User: The surface in question is mostly helical: target residues from His28 to Leu45 and from His79 to Met95, with Val46 and Gly87 in loops. It mixes small and nonpolar side chains, such as Ala35, Val39, Ala88 and Leu92, with acidic ones, Glu34 and Glu42. The target is antibiotic biosynthesis monooxygenase from Tritonibacter litoralis, and the binder is an 80-residue minibinder that covers this surface mainly with its second helix.
Target sequence: MELKTTKDILLMTKTHIVAVTFKPKSEHLTAFAEAMQSVKSELPLVDGCTGVRVMTHHDDPAVFMLIEDWESADKHATHINNLVASGAWAGLENMLAEQPTSVILAHL
Starting binder: MSKKKELTPEQKARFEKVLAKITEEIDKLEAEGLSDKKAYRQLRLQRLKLKLNMAGESDNPEKILARMEKWIEEYKKASQ

Co-folded model of the target and the binder:
């Protein structure tokens, strides 16, 4: 039988990886750090989330970076939409000095 | 100091009361060995949403409080 192509293999094992950077306002740093501890423990329980790593920049503890593993882009989008609808996303944004930035990553 | 709307002491107390109610239901499921894993995940997610609303001092705390208060009471009725 024909061997599956490299592209087919990658599509079958594809995960949706999101790298997010947050920069809280200085007056919200403590509250934001506490919120990120909650995200660290709770996000893996959300449908479609398979893991998260929550870190700060080595030299700047006011810069937070999350690596989120999702089963699909749709599962991630559903989670974000739920946060928006509940007001939780606005709550998160109210603590930030800048809009969050994110990139979608793939396994090498 | 506060230029934007801060939560009033009454609003803070309401948020903390809802948080305590959700935590109580989580604790019950944990004590039961997570007998209802779907409910457990739902409660944990609602608690995260509440914490984010509290930390960010939501723009419309009355709406969020009313929604969350209703949600936990309906959850408790359905789980009996």
């Amino acid at each position: 039988m024909e061997l599956k192509t490299t592209k087919d293999i990658l599509l079958m094992t594809k995960t949706h990886i999101v790298a997010v950077t947050f920069k809280p306002k200085s007056e919200h740093l403590t509250a934001f750090a506490e919120a990120m501890q909650s995200v660290k423990s709770e996000l893996p329980l959300v449908d479609g989330c398979t893991g998260v790593r929550v870190m700060t920049h080595h030299d700047d503890p006011a810069v937070f970076m999350l690596i989120e593993d999702w089963e699909s882009a749709d599962k991630h989008a559903t989670h974000i939409n739920n946060l928006v609808a509940s007001g939780a996303w606005a709550g998160l944004e109210n603590m930030l000095a800048e809009q969050p930035t994110s990139v979608i990553l793939a396994h090498l | 100091m506060s230029k934007k709307k801060e939560l009033t002491p009454e609003q803070k107390a309401r948020f903390e009361k809802v948080l305590a109610k959700i935590t109580e239901e989580i604790d019950k499921l944990e004590a039961e060995g997570l007998s209802d894993k779907k409910a457990y995940r739902q409660l944990r997610l609602q608690r995260l949403k509440l914490k984010l609303n509290m930390a960010g001092e939501s723009d419309n705390p009355e709406k969020i409080l009313a929604r969350m208060e209703k949600w936990i009471e309906e959850y408790k009725k359905a789980s009996q």
How should the answers be read?

Expert: As predictions. The structures are computed, and the verdicts on binding reflect how good each modelled interface looks, with no experiment behind them. Each variant is compared with the parent sequence, the best so far, and its changes are carried forward only if it is predicted to improve on that parent.

User: Take binder helix 2 first: arginine 41 to histidine and arginine 44 to tyrosine, plus serine 58 to alanine in the loop after it.

Expert: Arg41 packs against the target's Leu45. Arg44 touches Glu42 and Leu45 and forms a salt bridge with Glu42, while Ser58 only grazes Asn94. The variant is expected to reduce affinity sharply, and the model finds no reliable placement for it. A likely factor is that tyrosine cannot replace arginine's charge pairing with Glu42.

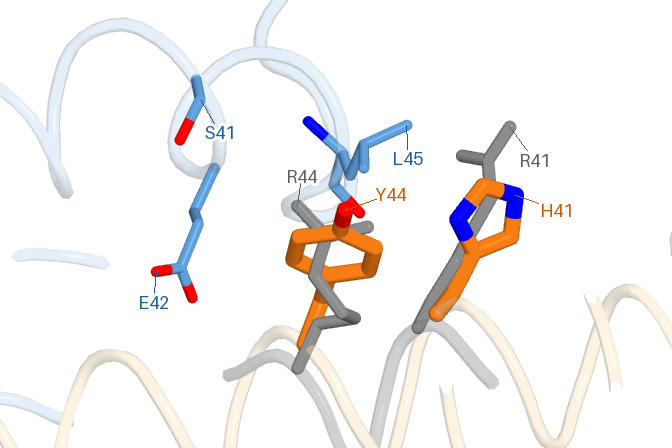
Arginine 41 to histidine and arginine 44 to tyrosine near target residues Ser41, Glu42 and Leu45, with old side chains gray, new ones orange and the target blue. These views use one predicted model apiece and draw its polar contacts as dashes; only those that persist from model to model count as bonds in the text.

User: What about leucine 48 to aspartate, alanine 55 to glycine and glutamate 57 to serine?

Expert: Leu48 packs on the target's Ser38, Val39 and Glu42, Ala55 on Met95, and Glu57 lies at the edge of Asn94. This variant is predicted to bind far more weakly, again without a dependable pose. Aspartate probably suits the spot badly, being charged where leucine meets Val39 and negative beside Glu42.

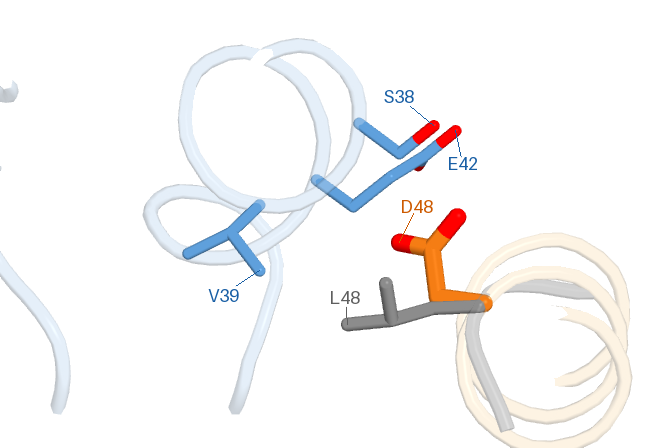
Leucine 48 to aspartate, laid onto the parent pose, near target residues Ser38, Val39 and Glu42.

User: And arginine 47 to phenylalanine, leucine 48 to methionine and isoleucine 64 to phenylalanine, the last in helix 3?

Expert: Arg47 makes a salt bridge with the target's Glu42, Leu48 has the contacts just described, and Ile64 sits loosely by Ser86 and Gly87. A large drop in affinity is predicted, and the new contacts cannot be read with confidence. Phenylalanine has no charge to offer Glu42, which may contribute, but the three changes are not separated.

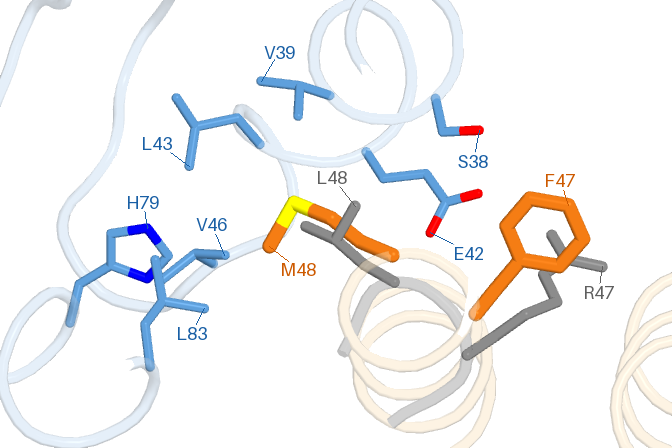
Arginine 47 to phenylalanine and leucine 48 to methionine near target residues Ser38, Val39, Glu42 and Leu43.

User: Next, leucine 48 to arginine, lysine 51 to serine and glycine 56 to methionine.

Expert: Besides Leu48's packing, the parent has Lys51 close to the target's Ser38 and a hydrogen bond from Gly56's backbone to Asn94. The variant is expected to reduce affinity greatly, with no settled pose. Arginine could in principle attract Glu42, so the loss of leucine's nonpolar contact with Val39 may matter more.

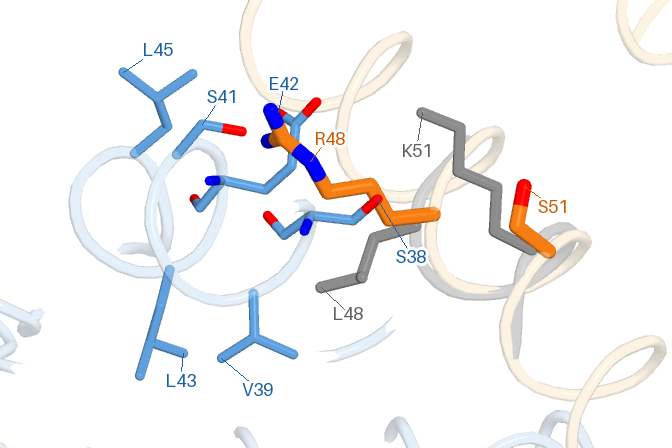
Leucine 48 to arginine and lysine 51 to serine, laid onto the parent pose, near target residues Ser38, Val39 and Glu42.

User: Now leucine 45 to valine with lysine 49 to glutamine, both in helix 2.

Expert: Leu45 lies only lightly against the target's Val46 and His79, and Lys49 packs on Asn82, Ser86 and Ala88. Here the variant is predicted to bind more tightly, and it becomes the parent sequence. Val45 now packs on Val46, and Gln49 keeps Ser86 and Ala88 but not Asn82. The smaller valine may simply fit better, though the pair is tested together.

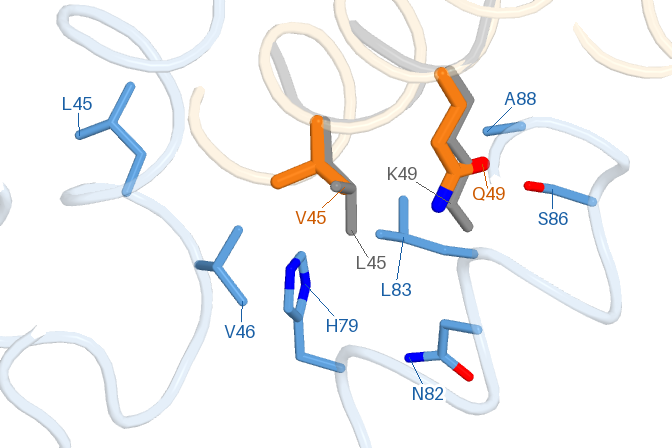
Leucine 45 to valine and lysine 49 to glutamine near target residues Val46, His79, Asn82, Ser86 and Ala88.

User: From that parent, valine 45 to methionine and leucine 48 to isoleucine?

Expert: Val45 packs on the target's Val46, and Leu48 on Ser38, Val39 and Glu42. Affinity is expected to fall sharply. Yet both new side chains keep the same partners, and Glu57's backbone even gains a hydrogen bond to Asn94, so the contacts do not explain the result.

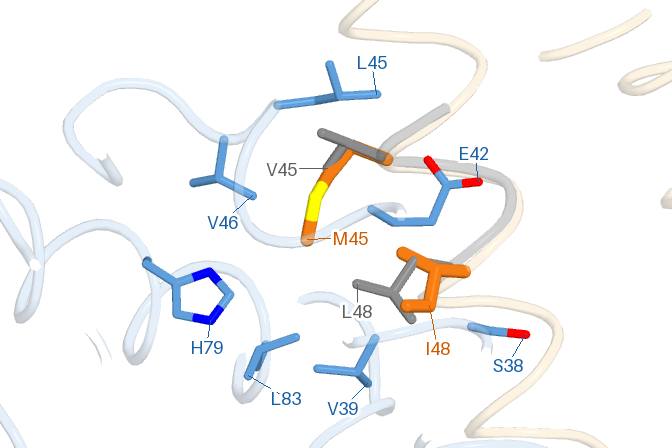
Valine 45 to methionine and leucine 48 to isoleucine near target residues Ser38, Val39, Glu42 and Val46.

User: Arginine 41 to histidine again, this time with leucine 52 to phenylalanine.

Expert: In this parent, Arg41's side chain hydrogen-bonds to the backbone of the target's Leu45 and also packs on that residue, while Leu52 packs on Ala88. The variant is predicted to bind much more weakly, and its pose is unreliable. Phenylalanine's bulk may be hard to accommodate near Ala88.

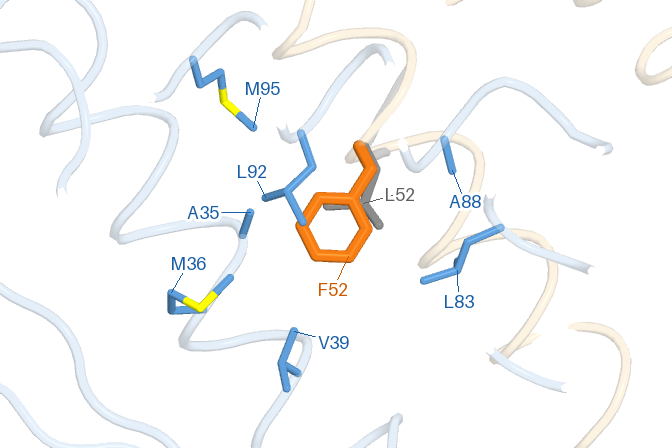
Leucine 52 to phenylalanine near target residues Ala35, Val39, Ala88 and Leu92.

User: Then asparagine 53 to leucine and, in the loop, aspartate 59 to glutamate.

Expert: Asn53's side chain hydrogen-bonds to the backbone of the target's Ser86 and packs on Gly87; Asp59 hydrogen-bonds to Asn94. A severe loss of affinity is expected. Leu53 packs on Ala88 but cannot make a side-chain hydrogen bond, a plausible cost, and Glu59 has no steady contact. Lys51's new salt bridge with Glu42 does not make up for this.

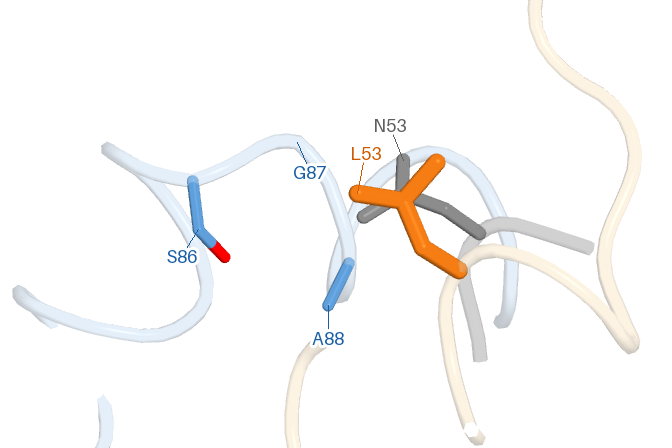
Asparagine 53 to leucine near target residues Ser86, Gly87 and Ala88.

User: Leucine 52 to proline, with isoleucine 64 to methionine?

Expert: Leu52 packs on the target's Ala88, and Ile64 is at the margin near Ser86 and Gly87. The prediction is far weaker binding, with no trustworthy pose. Proline tends to disrupt a helix, and position 52 is within one.

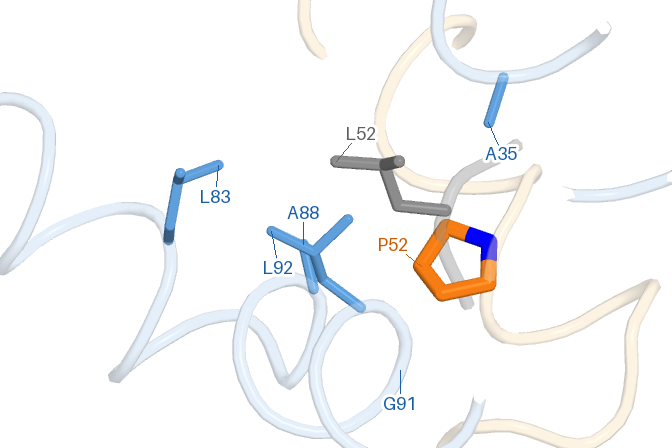
Leucine 52 to proline, laid onto the parent pose, near target residues Ala35, Ala88 and Leu92.

User: The same two positions, but leucine 52 to lysine and isoleucine 64 to valine.

Expert: The starting contacts are the same. This variant, too, is expected to reduce affinity strongly, and the model cannot place it confidently. A charged lysine is probably a poor replacement for a nonpolar side chain against Ala88.

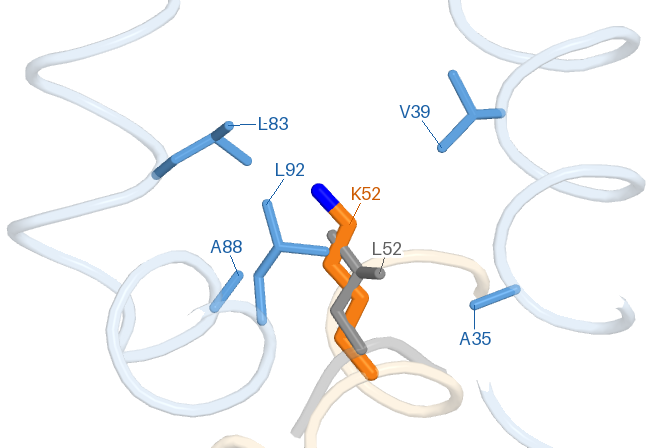
Leucine 52 to lysine, laid onto the parent pose, near target residues Ala35, Val39, Ala88 and Leu92.

User: Lysine 4 to leucine, near the start of the chain, and lysine 51 to leucine?

Expert: Lys4 has no steady target contact, and Lys51 just reaches the target's Ser38. The variant is predicted to bind more weakly, though less drastically than many others. Leu51 packs on Ser38 and Leu4 still touches nothing, but Gly56's backbone hydrogen bond to Asn94 disappears, which may be part of the cost.

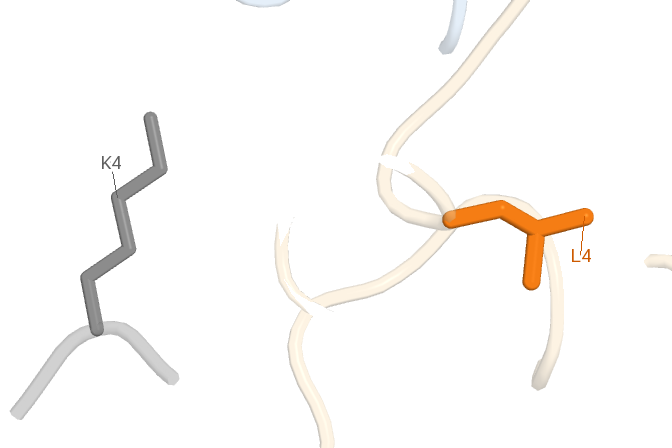
Lysine 4 to leucine, with the old binder laid onto the new pose and no target residue close enough to draw.

User: Lysine 4 to tyrosine, arginine 44 to asparagine and glycine 56 to tyrosine.

Expert: Lys4 is away from the target. Arg44 packs on Glu42 and Leu45 and pairs with Glu42's charge, and Gly56's backbone bonds to Asn94. Affinity is expected to drop steeply, with the pose left uncertain. Asparagine is uncharged, so the salt bridge with Glu42 cannot form.

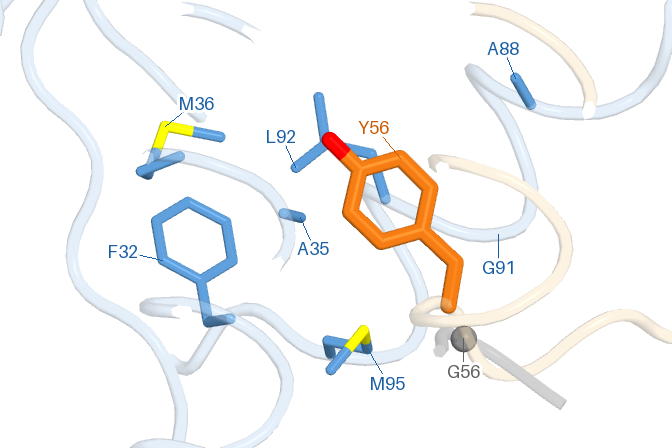
Glycine 56 to tyrosine near target residues Ala35, Ala88, Leu92 and Met95.

User: Two nonpolar swaps in helix 2: leucine 52 to isoleucine and alanine 55 to valine.

Expert: Leu52 packs on the target's Ala88, and Ala55 on Met95. This variant is expected to enhance affinity greatly, and it is the new parent sequence. Ile52 touches Leu92 as well as Ala88, and Val55 packs on Glu34 and Ala35. Valine's larger nonpolar surface may help, but the two changes share the credit.

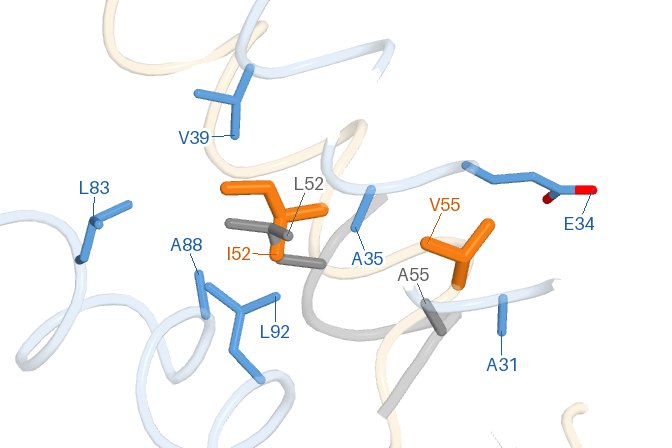
Leucine 52 to isoleucine and alanine 55 to valine near target residues Glu34, Ala35, Ala88 and Leu92.

User: Does it matter if valine 45 goes back to leucine and valine 55 back to alanine?

Expert: In the current parent, Val45 packs on the target's Asn82 and Val55 on Glu34 and Ala35. Restoring both older residues is predicted to weaken binding severely. Leu45 merely skims Val46 and Asn82, and Ala55 returns to Met95. Alanine's smaller side chain may give up useful packing, though either reversal could be responsible.

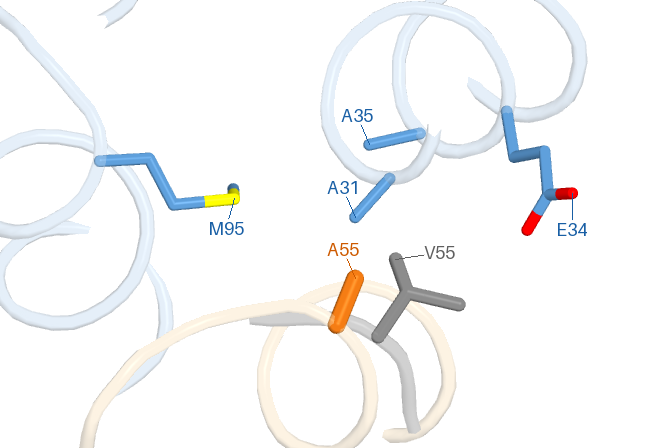
Valine 55 to alanine near target residues Ala31, Glu34, Ala35 and Met95.

User: Glutamine 42 to glutamate and leucine 48 to methionine?

Expert: Gln42 has no steady target contact, and Leu48 now packs on the target's Val39 and Glu42. Affinity is predicted to stay about the same, so the parent is unchanged. Met48 adds Leu43 to its partners, while Glu42 of the binder still touches nothing. Contacts gained and lost elsewhere may roughly balance.

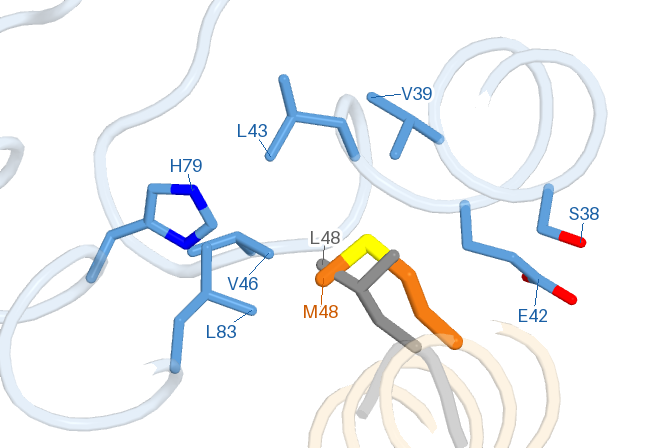
Leucine 48 to methionine near target residues Val39, Glu42 and Leu43.

User: Valine 45 to isoleucine, with arginine 67 to lysine in helix 3.

Expert: Val45 packs on the target's Asn82, and Arg67's side chain hydrogen-bonds to Ala85's backbone. The variant is expected to bind far more weakly. Ile45 moves to Val46 and Lys67 keeps the bond to Ala85, so the listed contacts offer no clear reason.

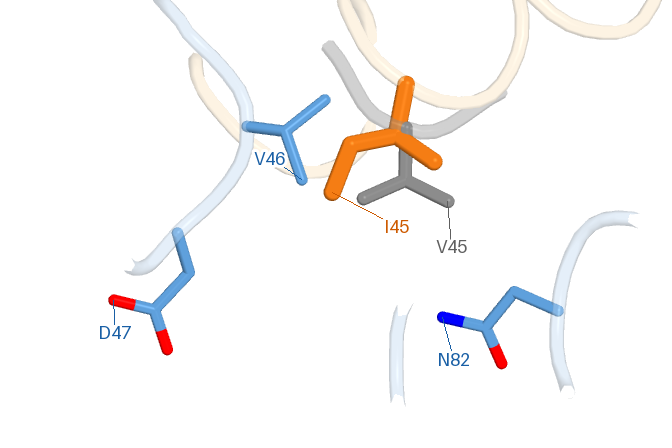
Valine 45 to isoleucine near target residues Val46, Asp47 and Asn82.

User: Proline 9 to glutamate in helix 1, leucine 48 to methionine, and methionine 54 to glutamine?

Expert: Pro9 and Met54 have no steady target contact; Leu48 packs on the target's Val39 and Glu42. Together these changes are predicted to bind more tightly, and they are carried into the parent sequence. Met48 again adds Leu43, and Arg41 regains its contacts with Leu45. Since Met48 also appears in the variant that leaves affinity level, it cannot be given the credit alone.

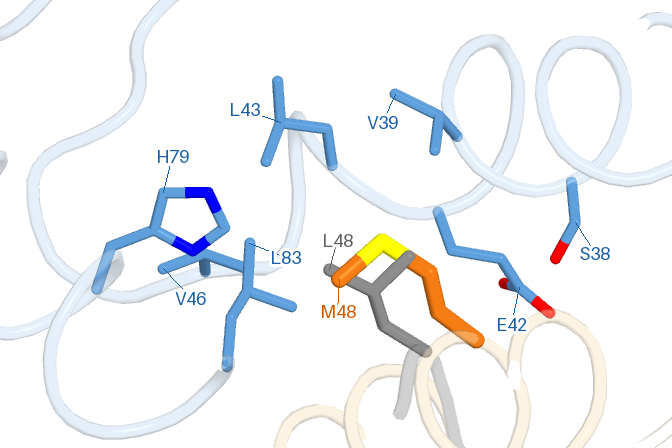
Leucine 48 to methionine near target residues Ser38, Val39, Glu42 and Leu43.

User: Valine 45 to alanine, methionine 48 to phenylalanine and glutamate 57 to arginine.

Expert: Val45 packs on the target's Leu45 and Val46, and Met48 on Val39, Glu42 and Leu43. Glu57 packs on His28, Asn94 and Met95, with backbone hydrogen bonds to Gly91 and Asn94. The variant is expected to reduce affinity sharply. Ala45 loses steady contact, probably because it is too small; Phe48 gains Ser38 and Val46 but loses Leu43; Arg57 keeps its backbone bonds but no longer packs on Asn94.

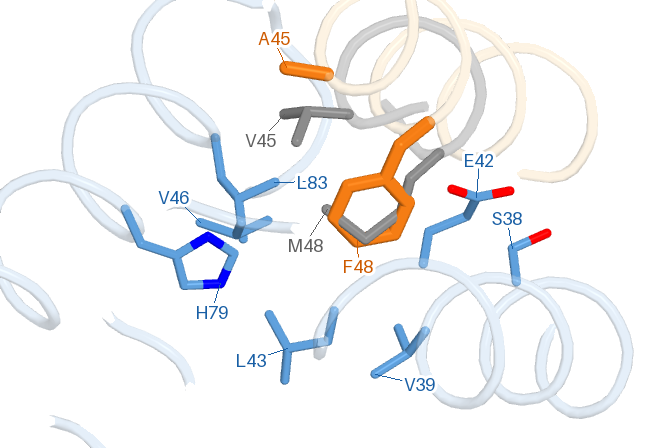
Methionine 48 to phenylalanine and valine 45 to alanine near target residues Val39, Glu42, Leu43 and Val46.

User: Which sequence stands as the best overall?

Expert: The one with Glu9, Met48 and Gln54, built on the earlier Val45, Gln49, Ile52 and Val55. It is predicted to bind far more tightly than the starting design.
Final binder: MSKKKELTEEQKARFEKVLAKITEEIDKLEAEGLSDKKAYRQLRVQRMQLKINQVGESDNPEKILARMEKWIEEYKKASQ

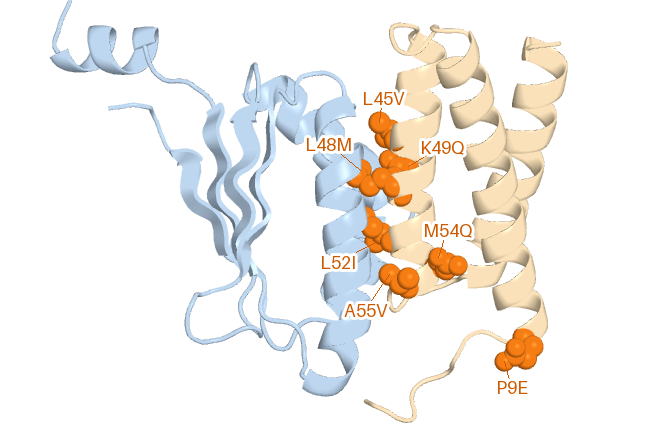
The whole final complex, with the target pale blue, the binder pale orange and the side chains that differ from the start as orange spheres.

User: So what does this target want from a binder?

Expert: The predictions favor a second helix with two kinds of side chain. Near the target's Glu42, they favor keeping arginine at 44 and 47; the uncharged replacements tried there all sit in losing variants. Arg41, which reaches Leu45, also looks worth keeping.

The nonpolar positions are 45, 48, 52 and 55. Valine is favored at 45, leucine or methionine at 48, isoleucine at 52 beside Ala88 and Leu92, and valine at 55 near Ala35. Charge at 48 or 52, proline at 52 and phenylalanine at either are best avoided.

Polar contacts matter too: Asn53 to the backbone near Ser86, Asp59 to Asn94, and the backbones of Gly56 and Glu57 nearby. Replacing these residues always accompanies a predicted loss. Nearly every lesson comes from changes made together, so each is a lead to test singly, not a settled rule.